Engineer: The target is nitrite reductase MB from Cotesia: MESLWRKIWGHSNEDVVDPVTGLSGRDVRLVQSTWAKVNEDPLASGTTVMLGLFERHPEYQSHFDKFKDVPHQDLPGNKKFQAHALSVMGALNNTVDALNDVGVLEASLTALGKRHATRELTEQQFQHLKTVIVDVFRQTLGDQFTKETEEAWTKTLQVIYSYIFKGLSS

The starting minibinder is: MSELKQMLKMLASFLKKNPDPEGKAIAKDAFNEYLATVDFDDFDDDFGDDDEAYDLYIFVMSTMYRR

Here is the predicted structure of the unmutated complex.
């Protein structure tokens, strides 16, 4: 339990941490409010994330049979790439919307991980994707992407990974 | 025609008639309820080279998730 004095001085209800997710009410608010800005153009944002991943880790493109042979410059116009980028952003949106409902969050992400069990995803690959996502959000949100917002997103993405990995391992 | 393609056709028609935030929320709920009943691993494989299915998917997803 945090200090009783912090609760007495106000704003303390946002600082209560959910013991299952490790996220505070402030974390959830910062993630959900900044997500609305990122999601103004989900295709553009998803494209930027995936291109950023392939720029830093070109070997990861070979894991996507549908567009592994598409040159980097042609990916944004490729329908199979666009569909995947939107699927990633849709899954992330559903996760962000469910941050207030840990049961729904756990169930949906565990199922997603189980369905991807044959794709040989590793912790290192997720950490690389997490870094790219945080960087893209920093660029997209500018001054709105405070240190507190970055910490909230980093924690949230780690929670997402832990549930996905639980499903991957089953 | 896959069940997913049929669902996308219905969602596309619904979203064209109901483009407001409430309509998008209804479409997202319906789509995600459908996806909870199917195997995501075969998601991209359901379309093969069906350009119409990809066009429907891109339209529905970009419309209902766009703010």

Analyst: All structures and binding outcomes here are computed, and none has been checked by experiment.

Engineer: Round 1 is F40W+Y65E. Binder Phe40 rests on target Arg115, while Tyr65 covers target Pro42, Gly90 and Asn93 and hydrogen-bonds to Asn39 and Asn94.

Analyst: Predicted binding falls sharply, and no reliable pose emerges. Replacing a ring with a charge may spoil that patch, though the bulkier tryptophan could also contribute.

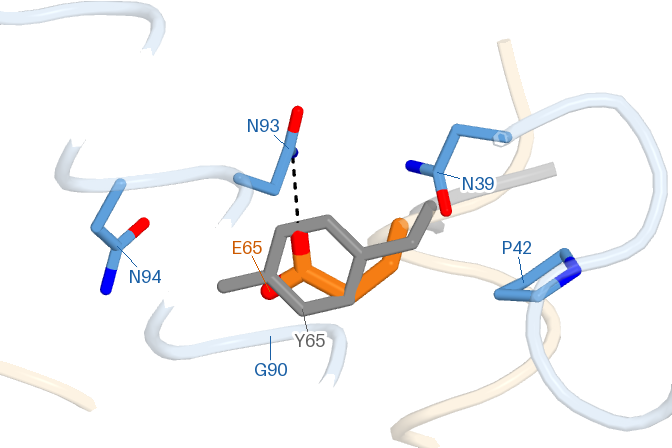
Y65E near target Asn39, Gly90 and Asn94, with the old side chain gray, the new one orange and target residues blue. Each close-up shows one of several predicted models, with close polar atoms joined by dashes; the description keeps to bonds found in a majority of the models.

Engineer: Round 2 tries A36M+F40L. Binder Ala36 has no lasting partner, and Phe40 meets target Arg115.

Analyst: This is predicted to boost binding and becomes the working design. Leu40 reaches target Ala111, binder Asp44 pairs with target Arg119, and Met36 makes no regular contact. Leucine may fit the loop better, but neither swap is tested alone.

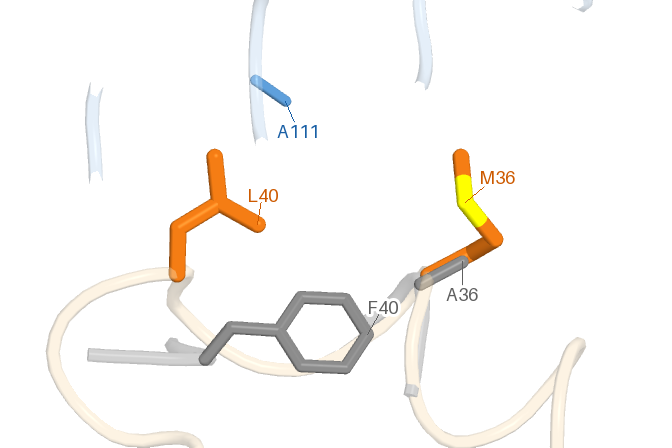
F40L+A36M with target Ala111, the old binder overlaid on the new pose.

Engineer: Round 3 is N32Y. Binder Asn32 hydrogen-bonds to target Asn94.

Analyst: The swap is predicted to diminish binding. Tyrosine only grazes target Asn94 and Ser108, so the short amide's hydrogen bond probably matters.

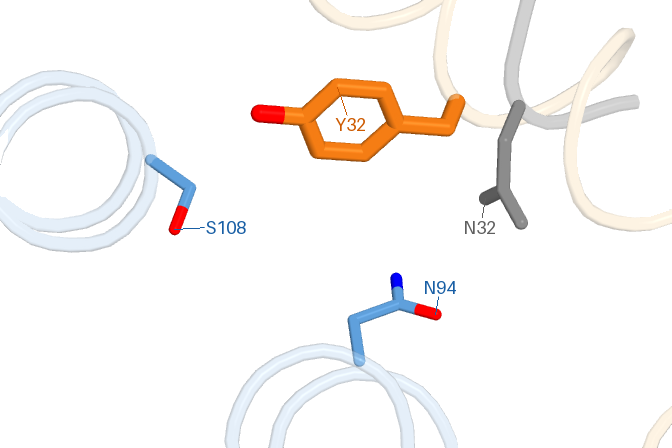
N32Y beside target Asn94 and Ser108.

Engineer: What about I58Y+S62Q in round 4? Binder Ile58 lies against target Lys79, Gln82, Ala83 and Leu86, and Ser62 against Leu86.

Analyst: Modelled binding declines. Gln62 hydrogen-bonds to target Asp41 and the Leu43 backbone, but Tyr58 touches only target Leu43 and Leu86. Isoleucine's compact shape may suit that helix better.

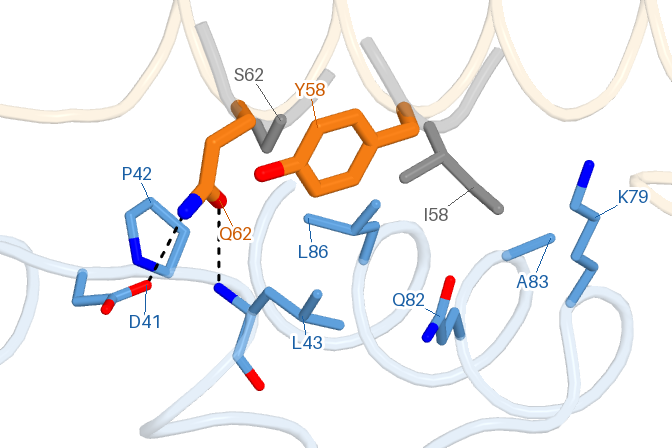
I58Y+S62Q among target Asp41, Leu43, Lys79 and Leu86.

Engineer: Round 5 combines N32D+D44E+R66H+R67D. Binder Asn32 bonds to target Asn94, and Asp44, Arg66 and Arg67 form salt bridges with target Arg119, Asp41 and Asp97, respectively.

Analyst: Together they are predicted to diminish binding severely, leaving no trustworthy pose. The tail becomes more negative beside acidic target residues, which plausibly hurts.

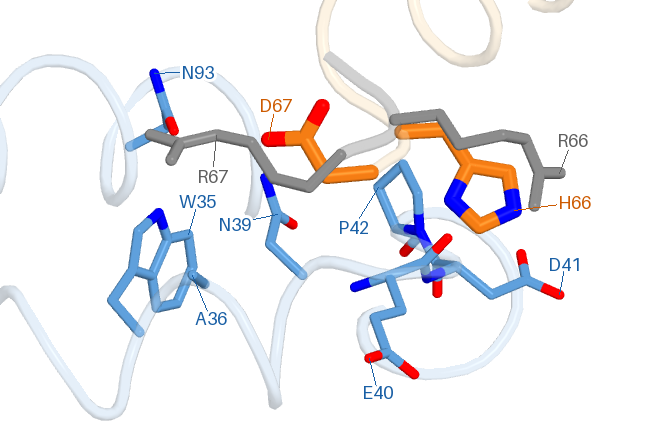
R66H+R67D overlaid on the earlier pose, near target Asn39, Glu40 and Asp41.

Engineer: Round 6 is N32S+G48D. Binder Asn32 bonds to target Asn94, and Gly48 brushes target Lys80.

Analyst: Expected binding drops steeply. Ser32 hardly reaches target Asn94, Asp48 finds no partner, and binder Asp45 loses target Lys66, His84 and Ser87. The loop may need glycine's flexibility.

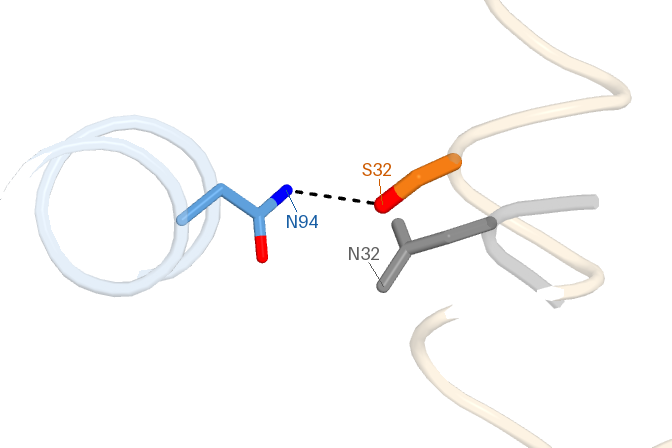
N32S beside target Asn94.

Engineer: Round 7 brings N32Q+M61W+Y65M+R67K. Binder Asn32 and Tyr65 bond to target Asn94, Met61 touches target Leu86, and Arg67 pairs with target Asp97.

Analyst: The predicted loss is large, with no dependable pose to explain it. Tryptophan may crowd the interface, but the swaps cannot be separated.

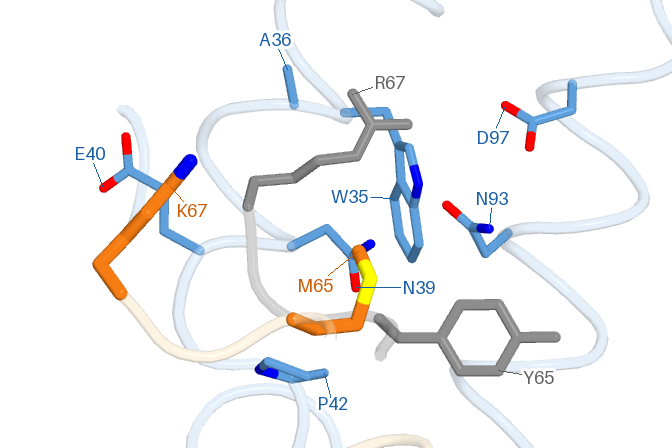
Y65M+R67K near target Asn39, Asn93 and Asp97.

Engineer: Round 8 is F43L+Y65F+R66K+R67D. Binder Phe43 skims target Arg115, Tyr65 bonds to target Asn94, and the arginines pair with target Asp41 and Asp97.

Analyst: These are predicted to diminish binding greatly. Leu43 sits clear of the target, Phe65 keeps its place without the hydroxyl bond, and both tail salt bridges vanish. Those polar losses probably add up.

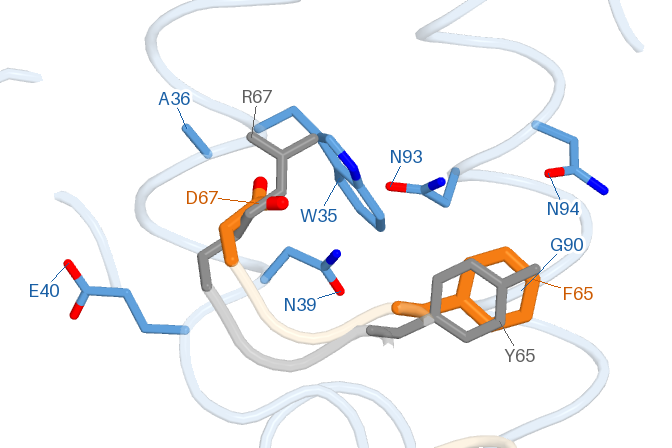
Y65F+R67D near target Ala36, Asn39, Gly90 and Asn94.

Engineer: Round 9 tries F43W+D51E+S62Y+Y65Q. Binder Phe43 and Asp51 lightly touch target Arg115 and Lys79, Ser62 meets target Leu86, and Tyr65 covers target Gly90.

Analyst: Predicted binding holds level, so the working design stays. Trp43 has no partner, but Glu51 pairs with target Lys79, Tyr62 spreads over target Pro42 and Leu43, and Gln65 bonds to the target backbone at Leu86 and Gly90. These gains may offset the lost ring.

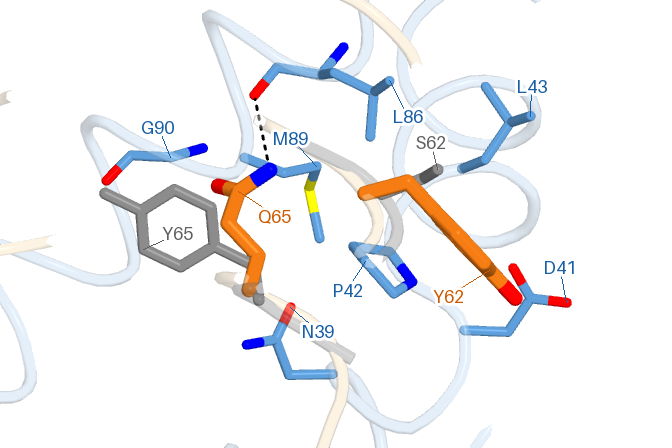
Y65Q+S62Y near target Pro42, Leu43, Leu86 and Gly90.

Engineer: Round 10 is R67H. Binder Arg67 touches target Ala36, bonds backbone to backbone with Asn39, and reaches Asn93 and Asp97.

Analyst: Histidine is predicted to boost binding and is carried forward. It keeps target Ala36 and Asn39 while giving up Asn93 and Asp97. That salt bridge looks dispensable, though the contacts don't explain the gain.

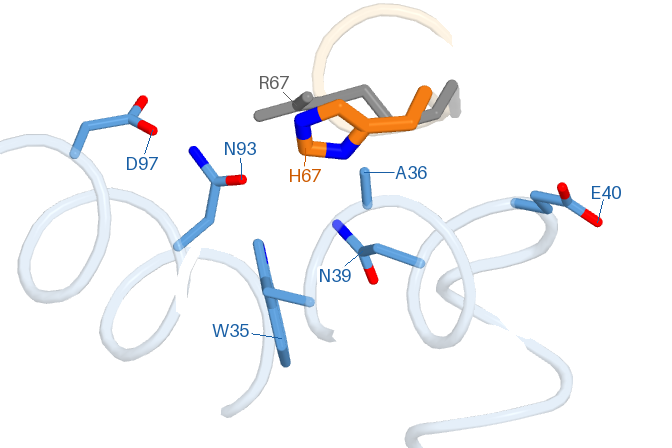
R67H near target Ala36, Asn39 and Asp97.

Engineer: Round 11 pairs K28G+D55N. Binder Lys28 grazes target Asn93 and Asp97, and Asp55 forms a salt bridge with target Lys79.

Analyst: Computed binding is much weaker, and the pose moves. Asn55 hydrogen-bonds to target Lys79 without the charge, and Gly28 loses contact. Glycine may also loosen the binder's second helix.

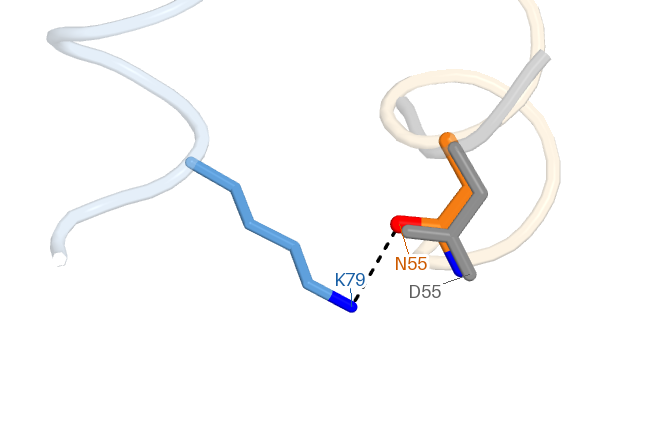
D55N beside target Lys79.

Engineer: Round 12 is D29N+F43Y+D51N+S62Q. Binder Asp29 and Phe43 lack regular partners, Asp51 pairs with target Lys79, and Ser62 touches target Leu86.

Analyst: The set is predicted to boost binding and becomes the working design. Gln62 bonds to target Asp41 and the Leu43 backbone, and Tyr43 rests on target Arg115. Asn29 stays free, and Asn51 only brushes target Lys79. Glutamine's reach may help now that Ile58 is retained, but the credit is shared.

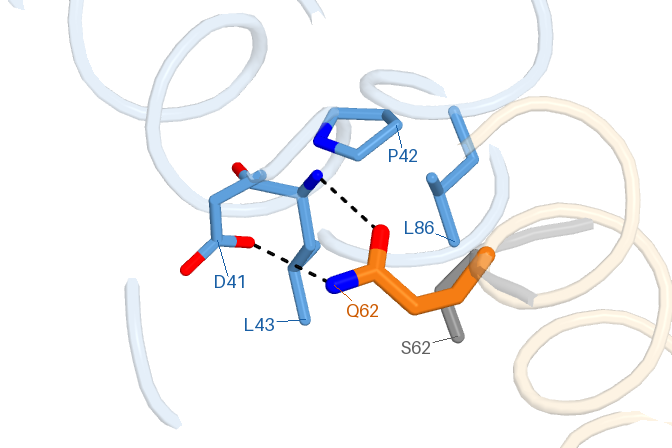
S62Q among target Asp41, Pro42, Leu43 and Leu86.

Engineer: Round 13 tries K28E+D46P+Y54L+R66I. Binder Lys28 and Arg66 pair with target Asp97 and Asp41, Asp46 touches target Lys66, and Tyr54 spans target Lys79, Lys80 and Ala83.

Analyst: Predicted binding suffers badly. Glu28 sits near target Asp97 and probably repels it. Pro46 disengages, Leu54 misses target Ala83, and Ile66 keeps only target Pro42.

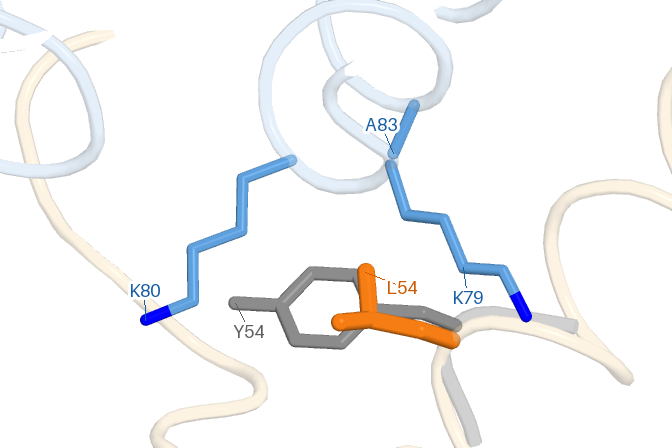
Y54L against target Lys79, Lys80 and Ala83.

Engineer: Round 14 is D45Q+D46W+Y54D+M61I. Binder Asp45 bonds to target Lys66, His84 and Ser87, and Asp46 touches that lysine. Tyr54 covers target Lys79, Lys80 and Ala83, and Met61 meets target Leu86.

Analyst: This is predicted to diminish binding heavily. Gln45 and Trp46 come away, while Ile61 keeps its partner. Asp54 pairs with target Lys80, apparently too little to replace the loop's bonds and the ring.

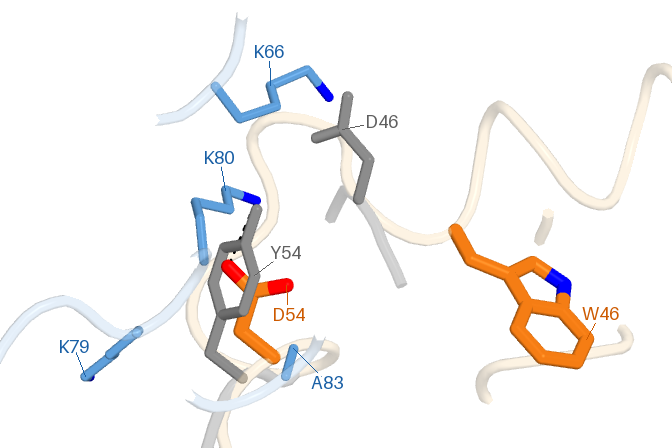
Y54D+D46W near target Lys66, Lys80 and Ala83.

Engineer: Round 15 combines K28R+D55E+Q62Y+R66D. Binder Lys28, Asp55 and Arg66 pair with target Asp97, Lys79 and Asp41, and Gln62 bonds to target Asp41 and Leu43.

Analyst: Modelled binding plunges. Arg28 and Tyr62 preserve their bonds, but Glu55 and Asp66 detach. Glutamate may be too long, and aspartate is poorly matched to target Glu40 and Asp41.

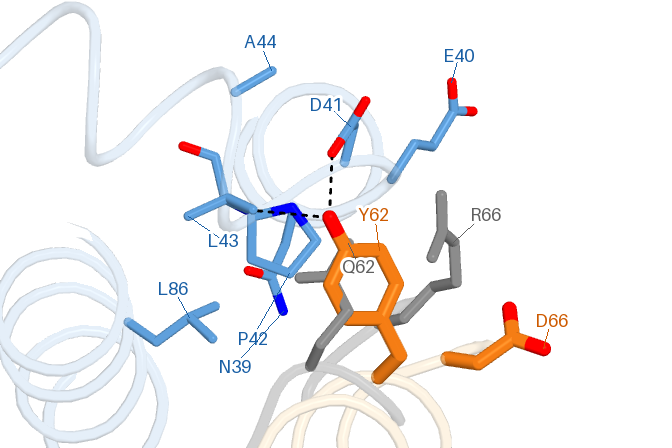
Q62Y+R66D near target Glu40, Asp41 and Leu43.

Engineer: Round 16 is G48Q+Y65Q. Binder Gly48 skims target Lys80, and Tyr65 lies across target Gly90, Asn93 and Asn94.

Analyst: Expected binding falls a long way, and the pose is uncertain. Gln65 was tolerated in round 9, so either it needs those accompanying swaps or losing Gly48 is costly, as round 6 hints.

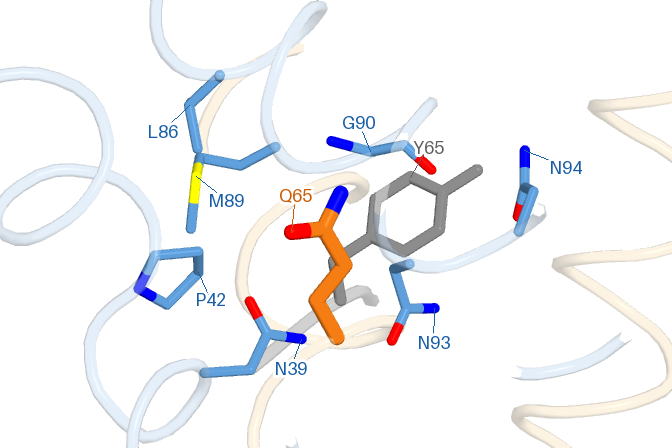
Y65Q near target Asn39, Gly90 and Asn94.

Engineer: Round 17 tries D55M. Binder Asp55 pairs with target Lys79.

Analyst: That alone is predicted to diminish binding sharply. Methionine makes no lasting contact, and binder Asp45 loses target Lys66, Ala83 and His84. With the asparagine and glutamate results, this suggests both charge and length matter.

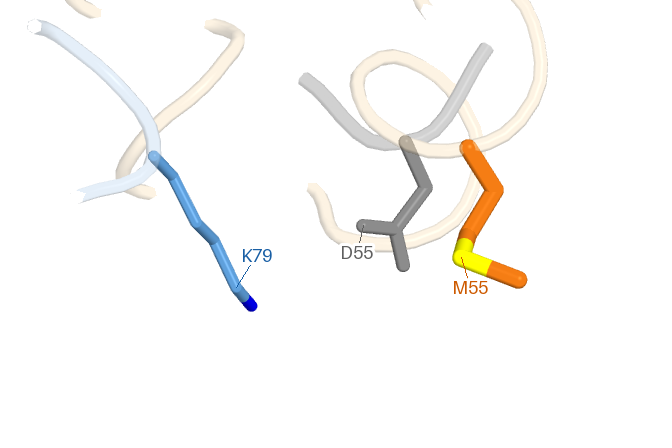
D55M beside target Lys79.

Engineer: Round 18 is Y43Q. Binder Tyr43 rests on target Arg115.

Analyst: Predicted binding is essentially unchanged, and tyrosine stays. Gln43 merely brushes target Lys66, so the ring's contact seems optional.

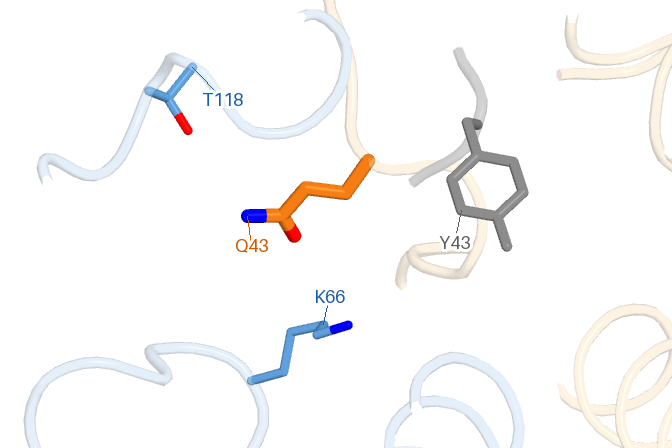
Y43Q with target Lys66 and Thr118, the old binder overlaid on the new pose.

Engineer: Which design comes out best?

Analyst: The round 12 design, carrying D29N+A36M+F40L+F43Y+D51N+S62Q+R67H. Its modelled interface is confident, and it is predicted to bind far better than the start: MSELKQMLKMLASFLKKNPDPEGKAIAKNAFNEYLMTVDLDDYDDDFGDDNEAYDLYIFVMQTMYRH

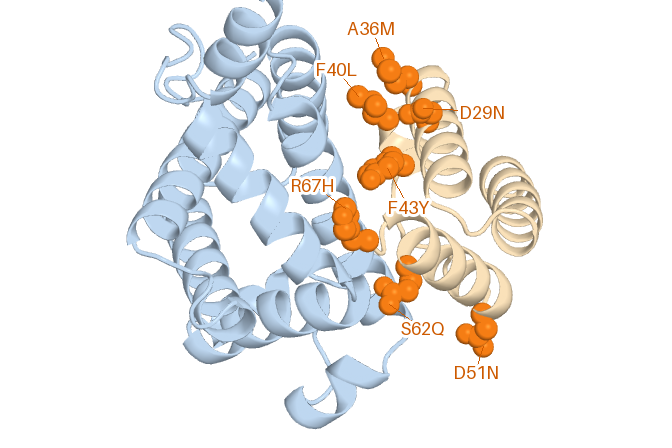
The final complex, with the target pale blue, the binder pale orange and changed side chains as orange spheres.

Engineer: What does this target want from a binder?

Analyst: The predictions favor a helix laid along target Lys79 to Asn94. On the binder, that means a short acid at 55 for target Lys79, tyrosines at 54 and 65, and nonpolar Ile58 and Met61 against target Leu86. They favor Asn32 for target Asn94, loop Asp45 for target Lys66, His84 and Ser87, and Gln62 and positive Arg66 for target Asp41. Histidine beats arginine at binder position 67, and 43 is tolerant.

Single swaps support the choices at 32, 43, 55 and 67, while the rest are inferred from combinations. The predictions advise against replacing Asp55 or Asn32 and, less certainly, against losing Gly48, adding bulk at 58, or placing acids at 28, 66 or 67 near the target's own negative charges.